Fitting a helical minibinder to a DUF2505 protein

A binder for this site faces a mixed chemical problem. The target, a DUF2505 domain-containing protein from Corynebacterium heidelbergense, presents nonpolar side chains between its strands and helices, with charged residues nearby. Burying nonpolar surface is generally favourable, while taking a charge out of water is costly unless it finds a partner. All structures here, and all verdicts on whether binding rises, falls or holds, come from computation rather than experiment.

Target sequence: MAKTKRFTLQTNLPIERVYSVVSGDTYLLTMEGSKDEESTEILYAQREDRPDGTVCAEVHGAPFQDEEDGEGDGDGAGADSTERAVIRQITQVTPLTEQGFGVHSSAGLPQDMGTMTSVLAYRPIEDGTQVDVEFTADVSVPLVGGMIEKTFLSEVEETVGRGMRRIEFLDARS

Starting binder: RRRRFFRRRFRRRFDRLFRRAKRILEEAFEERRKEDDDDDDDDEYDEILDPVEYVLAYMLWWLMFNFAD

Modelled complex:
């Protein structure tokens, strides 16, 4: 059974500046401005702008492989059976209106074991922008799926809150 | 069956996050956790994970991928 976590975040940036970052190529298609930039390889990145103003992005990312020896390290998995975690993510950014804008992201778990989605609603407030966050995890592992979901969601608020720093960082450099 | 997630030490932040989440999961199975304490030499790098831990690591990696600062 899917589980959902909801919380809010705020930034002092005006919503137009937040939108410029979040709908931009650097934020959507790269890891620039992220402390994980050096540990993440982008394998595929594509952007599509729809006629209604929606920005759609598809990105595939993976942890960098250690290439020190090039012939494998003899770890027992074998070169032909070794695979790394590849994240395949779809993101949609809705058009900015006077009510704000939304960001919808999703990724599937390997072997059809479930899905993860996020919905962020950015709206203007007097001194900046508020973000209403909703994360949903649906893990189809018998018996323990609900516990995995709960454990994952317990880590979401702190991590997503730190992500606001990347937005502010990219805005300052723009 | 078990899958490799990392080939070498990942960033300190991911390692800390993953170990915290594993501890929460293990406390939910606390009577079984005692039987798994066999004092073997665990490799902190390139850890081989059971399917449950692999799914959790994948989900946490996705979270950091989307919201890393």
């Amino acid at each position: 059974m899917a589980k959902t976590k909801r919380f809010t975040l705020q930034t002092n940036l005006p919503i137009e500046r937040v939108y410029s970052v979040v709908s931009g190529d650097t934020y959507l298609l790269t890891m620039e401005g992220s402390k994980d930039e050096e540990s993440t390889e982008i394998l595929y990145a594509q952007r599509e702008d729809r006629p209604d103003g929606t920005v759609c992005a598809e990105v595939h990312g993976a942890p960098f492989q250690d290439e020190e020896d090039g012939e494998g390290d003899g770890d027992g998995a074998g070169a032909d059976s070794t695979e790394r975690a590849v994240i395949r993510q779809i993101t949609q950014v809705t058009p900015l209106t006077e009510q704000g804008f939304g960001v919808h992201s999703s990724a599937g778990l390997p072997q059809d074991m479930g899905t993860m989605t996020s919905v962020l609603a950015y709206r203007p407030i007097e001194d900046g922008t508020q973000v209403d966050v909703e994360f949903t995890a649906d893990v189809s592992v018998p018996l323990v799926g609900g516990m995995i979901e709960k454990t994952f969601l317990s880590e979401v608020e702190e991590t997503v809150g730190r992500g606001m720093r990347r937005i502010e960082f990219l805005d300052a450099r723009s | 069956r078990r899958r490799r997630f990392f080939r070498r030490r990942f960033r300190r932040r991911f390692d800390r996050l993953f170990r915290r989440a594993k501890r929460i999961l293990e406390e939910a199975f606390e009577e079984r956790r005692k039987e798994d304490d066999d004092d073997d030499d665990d490799d902190e790098y390139d850890e081989i994970l059971d399917p449950v831990e692999y799914v959790l690591a994948y989900m946490l990696w996705w979270l950091m991928f989307n919201f890393a600062d």

The binder has two helices, and the second makes most of the contacts. Each step mutates the template, meaning the best design so far, and is compared with it.

We begin with A21N in the first helix, where alanine only grazes target T151 and E155. The mutation is predicted to be harmful and is dropped. No reliable bound arrangement emerges, so contacts offer no explanation, though asparagine is both larger than alanine and a poorer helix former.

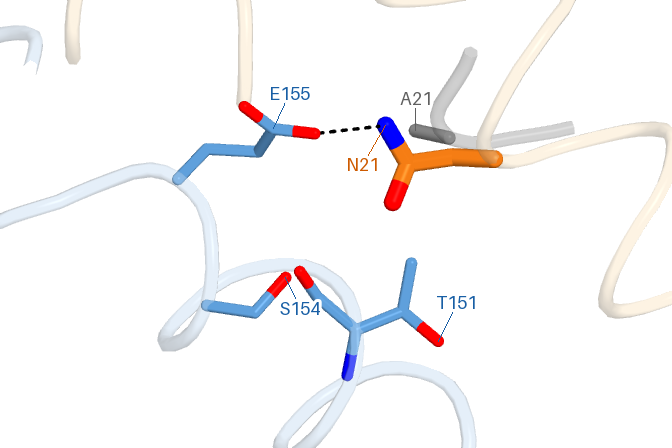
A21N beside target T151, S154 and E155, with the old side chain gray, the new one orange and target residues blue, as in all close-ups. The close-ups each come from a single predicted structure, whose polar contacts are dashed; a bond that most other predictions lack is treated as absent in the text.

The next step is L17M/A28E. Binder L17 rests against target E155, and A28 against target M147. The modelled interaction gets stronger, and this becomes the template. Both new side chains keep the same partners, while binder V55 gains target I148 and binder R13 loses its salt bridge to target D36. A small adjustment in packing may be responsible, but neither mutation can be credited alone.

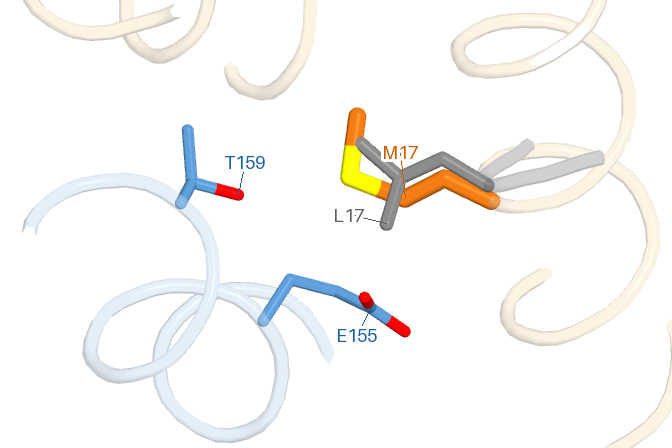
L17M with target E155 and T159.

F5R/R7S alters the N-terminal loop. Binder F5 lies on target A85, and R7 brushes target E68, D69 and D75. The pair is predicted to be harmful, so the template stays. R5 scarcely reaches target E38, and S7 has no lasting partner. Lost packing or lost charge attraction could contribute, but the two are not separated.

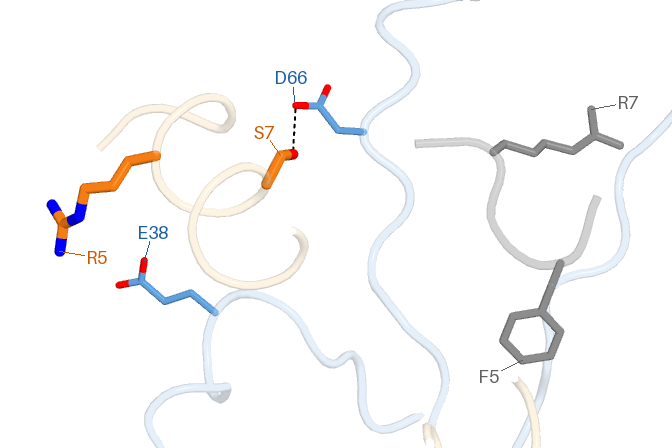
R7S and F5R near target E38 and D66, with the old binder laid onto the new pose.

E44L replaces a glutamate in the second helix that has no consistent contact with the target. This is predicted to be helpful and is carried forward. L44 packs against target L143, plausibly extending the nonpolar interface while removing a negative charge from a binder facing an acidic protein. Salt bridges also form from binder R9 to target D36 and from binder R13 to target E155, although some packing elsewhere is lost.

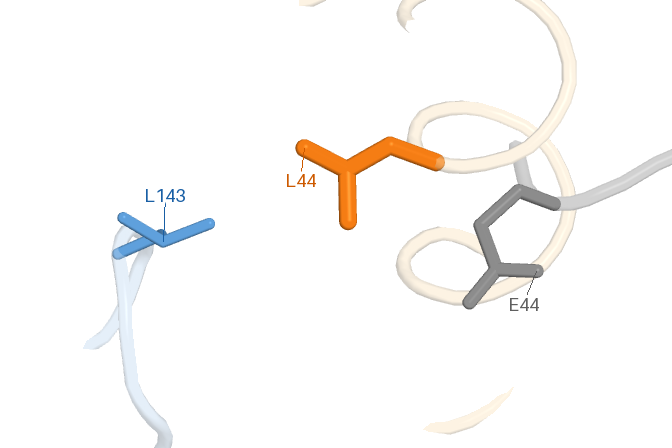
E44L with target L143.

L56R/Y58R moves to the middle of that helix. Binder L56 contacts target I148, T151 and F152; Y58 lies against target I87, L109, P110 and M116 and hydrogen bonds to the backbone of target V86. The modelled interaction gets much weaker, and the pair is discarded. The complex has no dependable pose, probably because charged groups now face largely nonpolar surfaces.

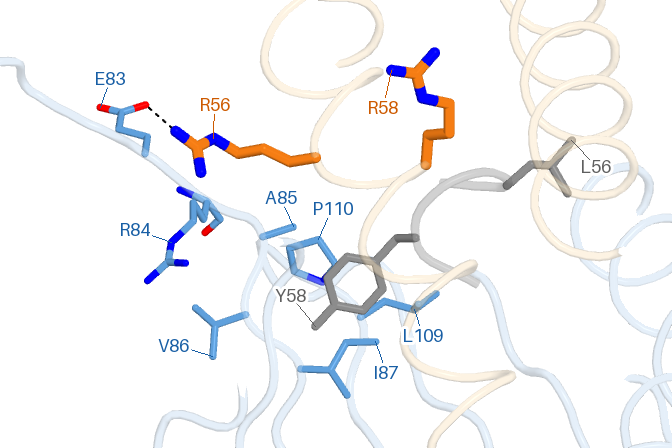
Y58R and L56R with target residues including V86, I87, L109 and P110.

In V55E/L56A, the valine being replaced touches target L109, M113 and I148, and the leucine touches target I148, T151 and F152. The change is predicted to be very harmful and is not kept. Again the binder cannot be placed with confidence. Glutamate would bring charge to a hydrophobic patch and alanine would leave space unfilled; either or both could be the cause.

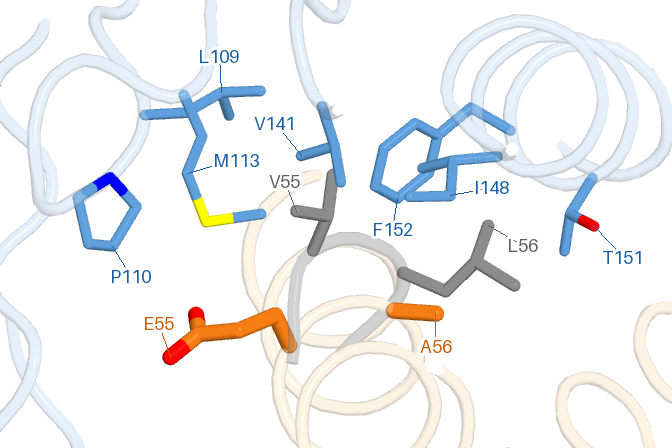
V55E and L56A with target residues including L109, M113, I148 and F152.

Now consider M64H/F65H. Binder M64 just reaches target D36, while F65 nestles among target M31, T40, I42, V59, G61 and I87. The modelled interaction weakens, leaving the template unchanged. The binder shifts, and H64 hydrogen bonds to target D36, but H65 retains only target M31 and T40. The new bond apparently cannot compensate for putting a smaller, more polar ring in a nonpolar pocket.

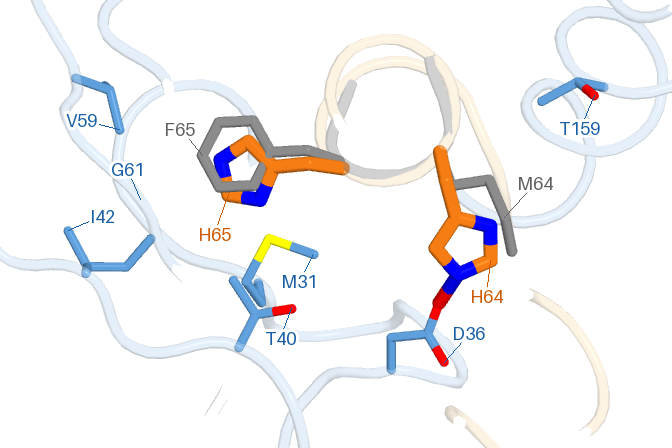
F65H and M64H with target residues including M31, D36, T40, I42 and V59.

R7D/L63V pairs a loop position that lacks a stable partner with a leucine surrounded by target F135, F152, E155, V156 and T159. It is predicted to be strongly harmful and is set aside. D7 sits near the like charge of target D36, and V63 loses target E155. Repulsion and a shorter side chain, less suited to a helix, are both plausible causes.

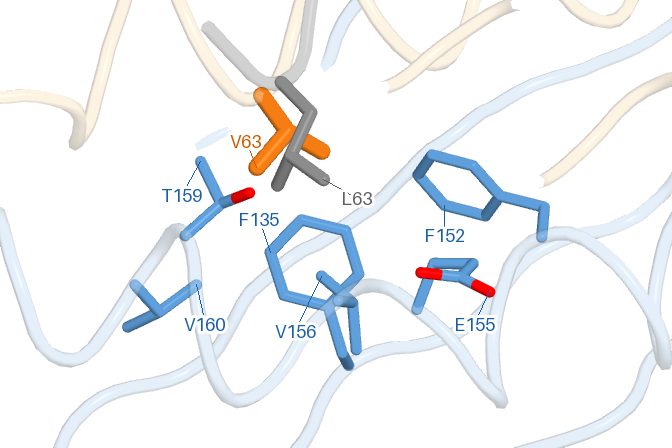
L63V among target F135, F152, E155, V156, T159 and V160.

A21Q returns to the alanine, which now lightly touches target M147 and T151. The modelled interaction becomes far weaker, so alanine stays. Yet Q21 packs against target T151 and E155 and hydrogen bonds to target S154 and E155. Meanwhile the salt bridges of binder R9 and R13 disappear. Making room for glutamine may disturb the first helix, a reminder that new hydrogen bonds need not bring a net gain.

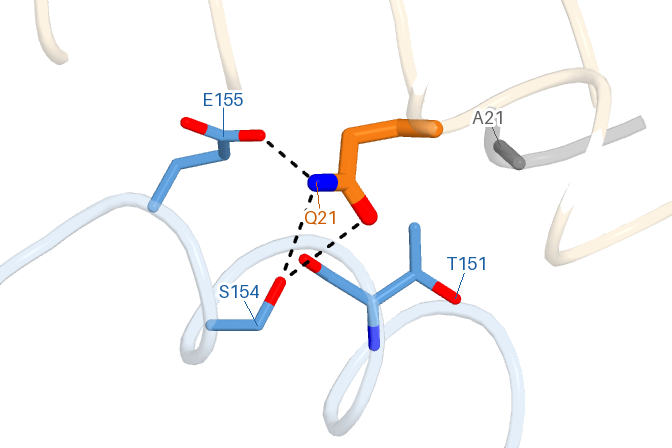
A21Q with target T151, S154 and E155, the old binder laid onto the new pose.

F5R/R13V comes next. Binder F5 has no persistent contact in this template, whereas R13 forms a salt bridge with target E155, hydrogen bonds to target T159 and lies near the positive target R162. The pair is predicted to be harmless but no improvement, and the template stands. V13 packs against target E155, and R5 skims target K35. Perhaps lost attraction is offset by relieved repulsion; that salt bridge seems dispensable here.

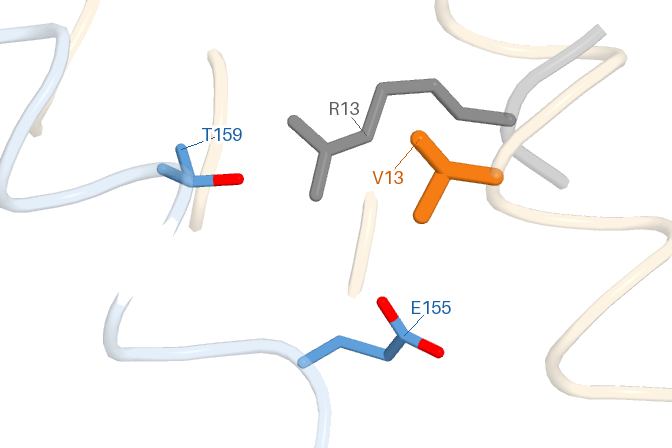
R13V with target E155 and T159.

R1L/F67L changes both ends of the chain. Binder R1 makes no regular contact, while F67 sits against target L120, F135, T159 and V160, its backbone hydrogen bonded to that of target G163. The modelled interaction gets much weaker, and neither mutation is retained. L1 still has no partner, and L67 keeps only target T159. Loss of the ring is the likelier cause, though it is not tested alone.

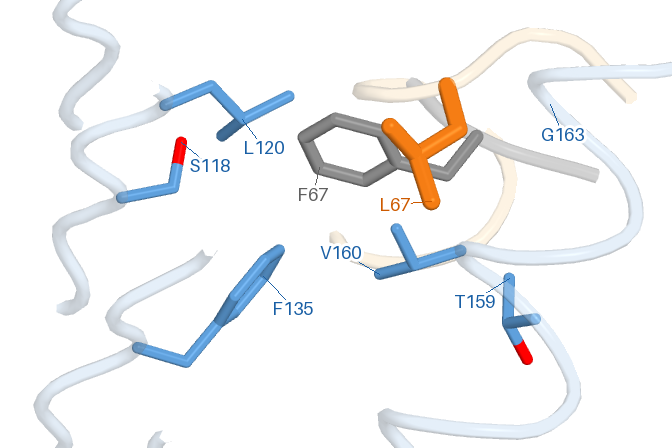
F67L with target residues including L120, F135, T159, V160 and G163.

L63F enlarges the leucine held by target F135, F152, E155, V156 and T159. This is predicted to be very harmful, and leucine remains. F63 reaches target V160 but leaves E155, and binder L56 and W62 lose target T151 and F152, respectively. The ring probably fits only by unsettling its neighbours.

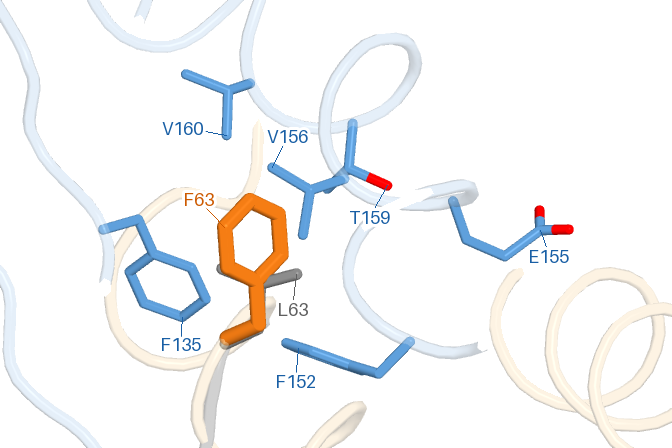
L63F among target F135, F152, E155, V156, T159 and V160.

L63A shrinks the same leucine, with the same surrounding residues. The modelled interaction weakens greatly, and the mutation is rejected. A63 touches only target F152, presumably leaving a cavity. Taken with valine and phenylalanine, this suggests that the pocket selects for leucine's size and shape as well as its hydrophobicity.

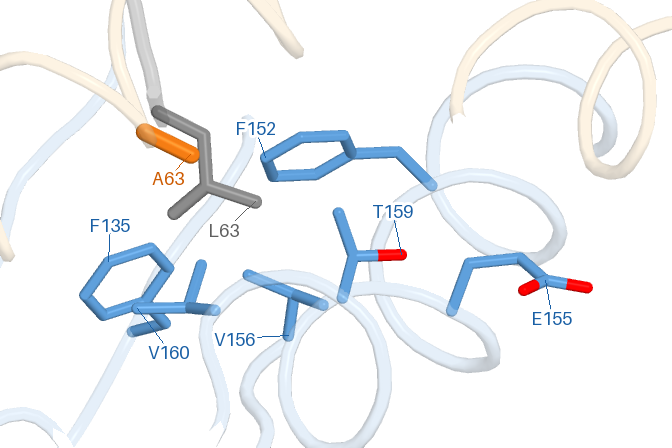
L63A among target F135, F152, E155, V156, T159 and V160.

In R2E/A21G, the arginine has no steady partner and the alanine lies at the edge of target M147 and T151. The pair is predicted to be highly harmful and is dropped. E2 remains unengaged, G21 grazes target T151, and the salt bridges of binder R9, R13 and R16 are lost. Glycine may loosen the helix, though the charge reversal could also matter. Alanine's combination of small size and helix preference would account for all the results at position 21.

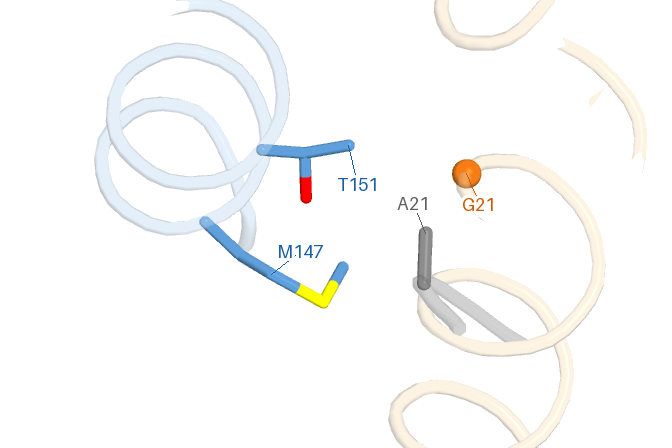
A21G with target M147 and T151.

F67Y adds a hydroxyl to the ring that contacts target L120, F135, T159 and V160. It is predicted to be harmless, with no clear gain, so phenylalanine is kept. Y67 hydrogen bonds to target S118 and preserves the backbone bond and most of the packing. The new bond may simply repay the cost of taking the hydroxyl out of water.

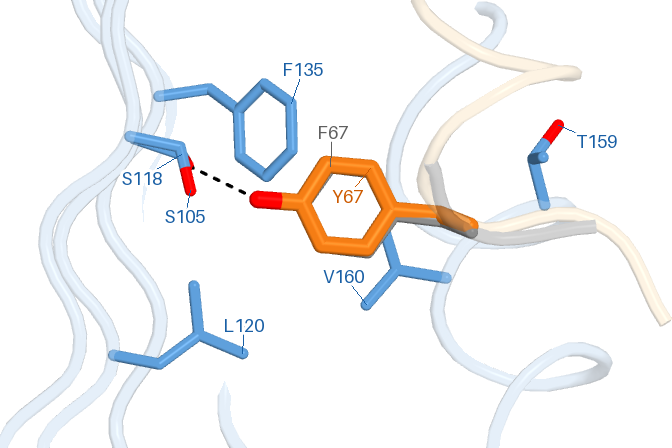
F67Y with target residues including S118, L120, F135 and V160.

R7S/P51Q replaces an arginine without a lasting contact and a second-helix proline that hardly touches target V141. The modelled interaction gets stronger, and both mutations enter the template. Q51 packs against target V141, S7 brushes target S39, and binder W61 gains a hydrogen bond to the backbone of target A85, while binder L44 and I48 leave target L143. Removing proline may let the helix settle better, but the pair shares the credit.

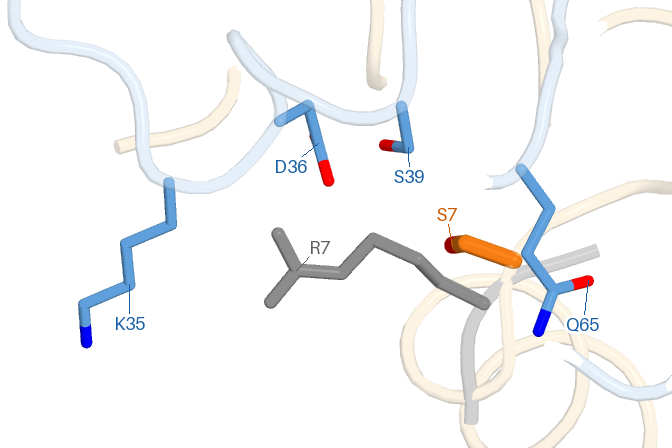
R7S with target K35, D36, S39 and Q65.

The best design overall carries R7S/L17M/A28E/E44L/P51Q. Its interface is modelled with confidence, and it is predicted to bind far better than the starting binder.

Final binder: RRRRFFSRRFRRRFDRMFRRAKRILEEEFEERRKEDDDDDDDDLYDEILDQVEYVLAYMLWWLMFNFAD

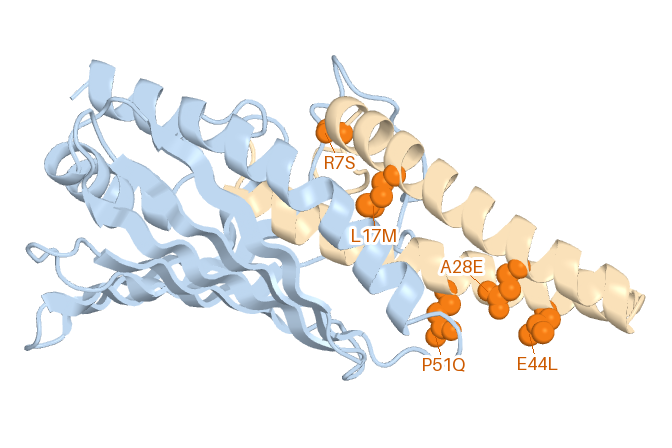
The final complex, with the target pale blue, the binder pale orange and side chains that differ from the start as orange spheres.

For this target, the predictions favor a second helix with a closely fitted nonpolar face. Binder V55, L56 and Y58 cover target L109, P110, I148 and F152, and binder M59, W61 and W62 add packing that these steps leave untested. Position 63 does best as leucine, against target F135, F152 and V156. Position 65 appears to need a large nonpolar side chain for target M31, I42 and V59, and position 67 an aromatic ring, phenylalanine or tyrosine, for target F135 and V160.

Around this core, the predictions favor alanine at 21 and accept leucine at 44 and glutamine at 51. Arginines in the first helix pair with target D36, E155 and E158, although binder R13 seems replaceable. They argue against charge on the nonpolar face, resizing position 63, and gaining hydrogen bonds at the expense of existing fit.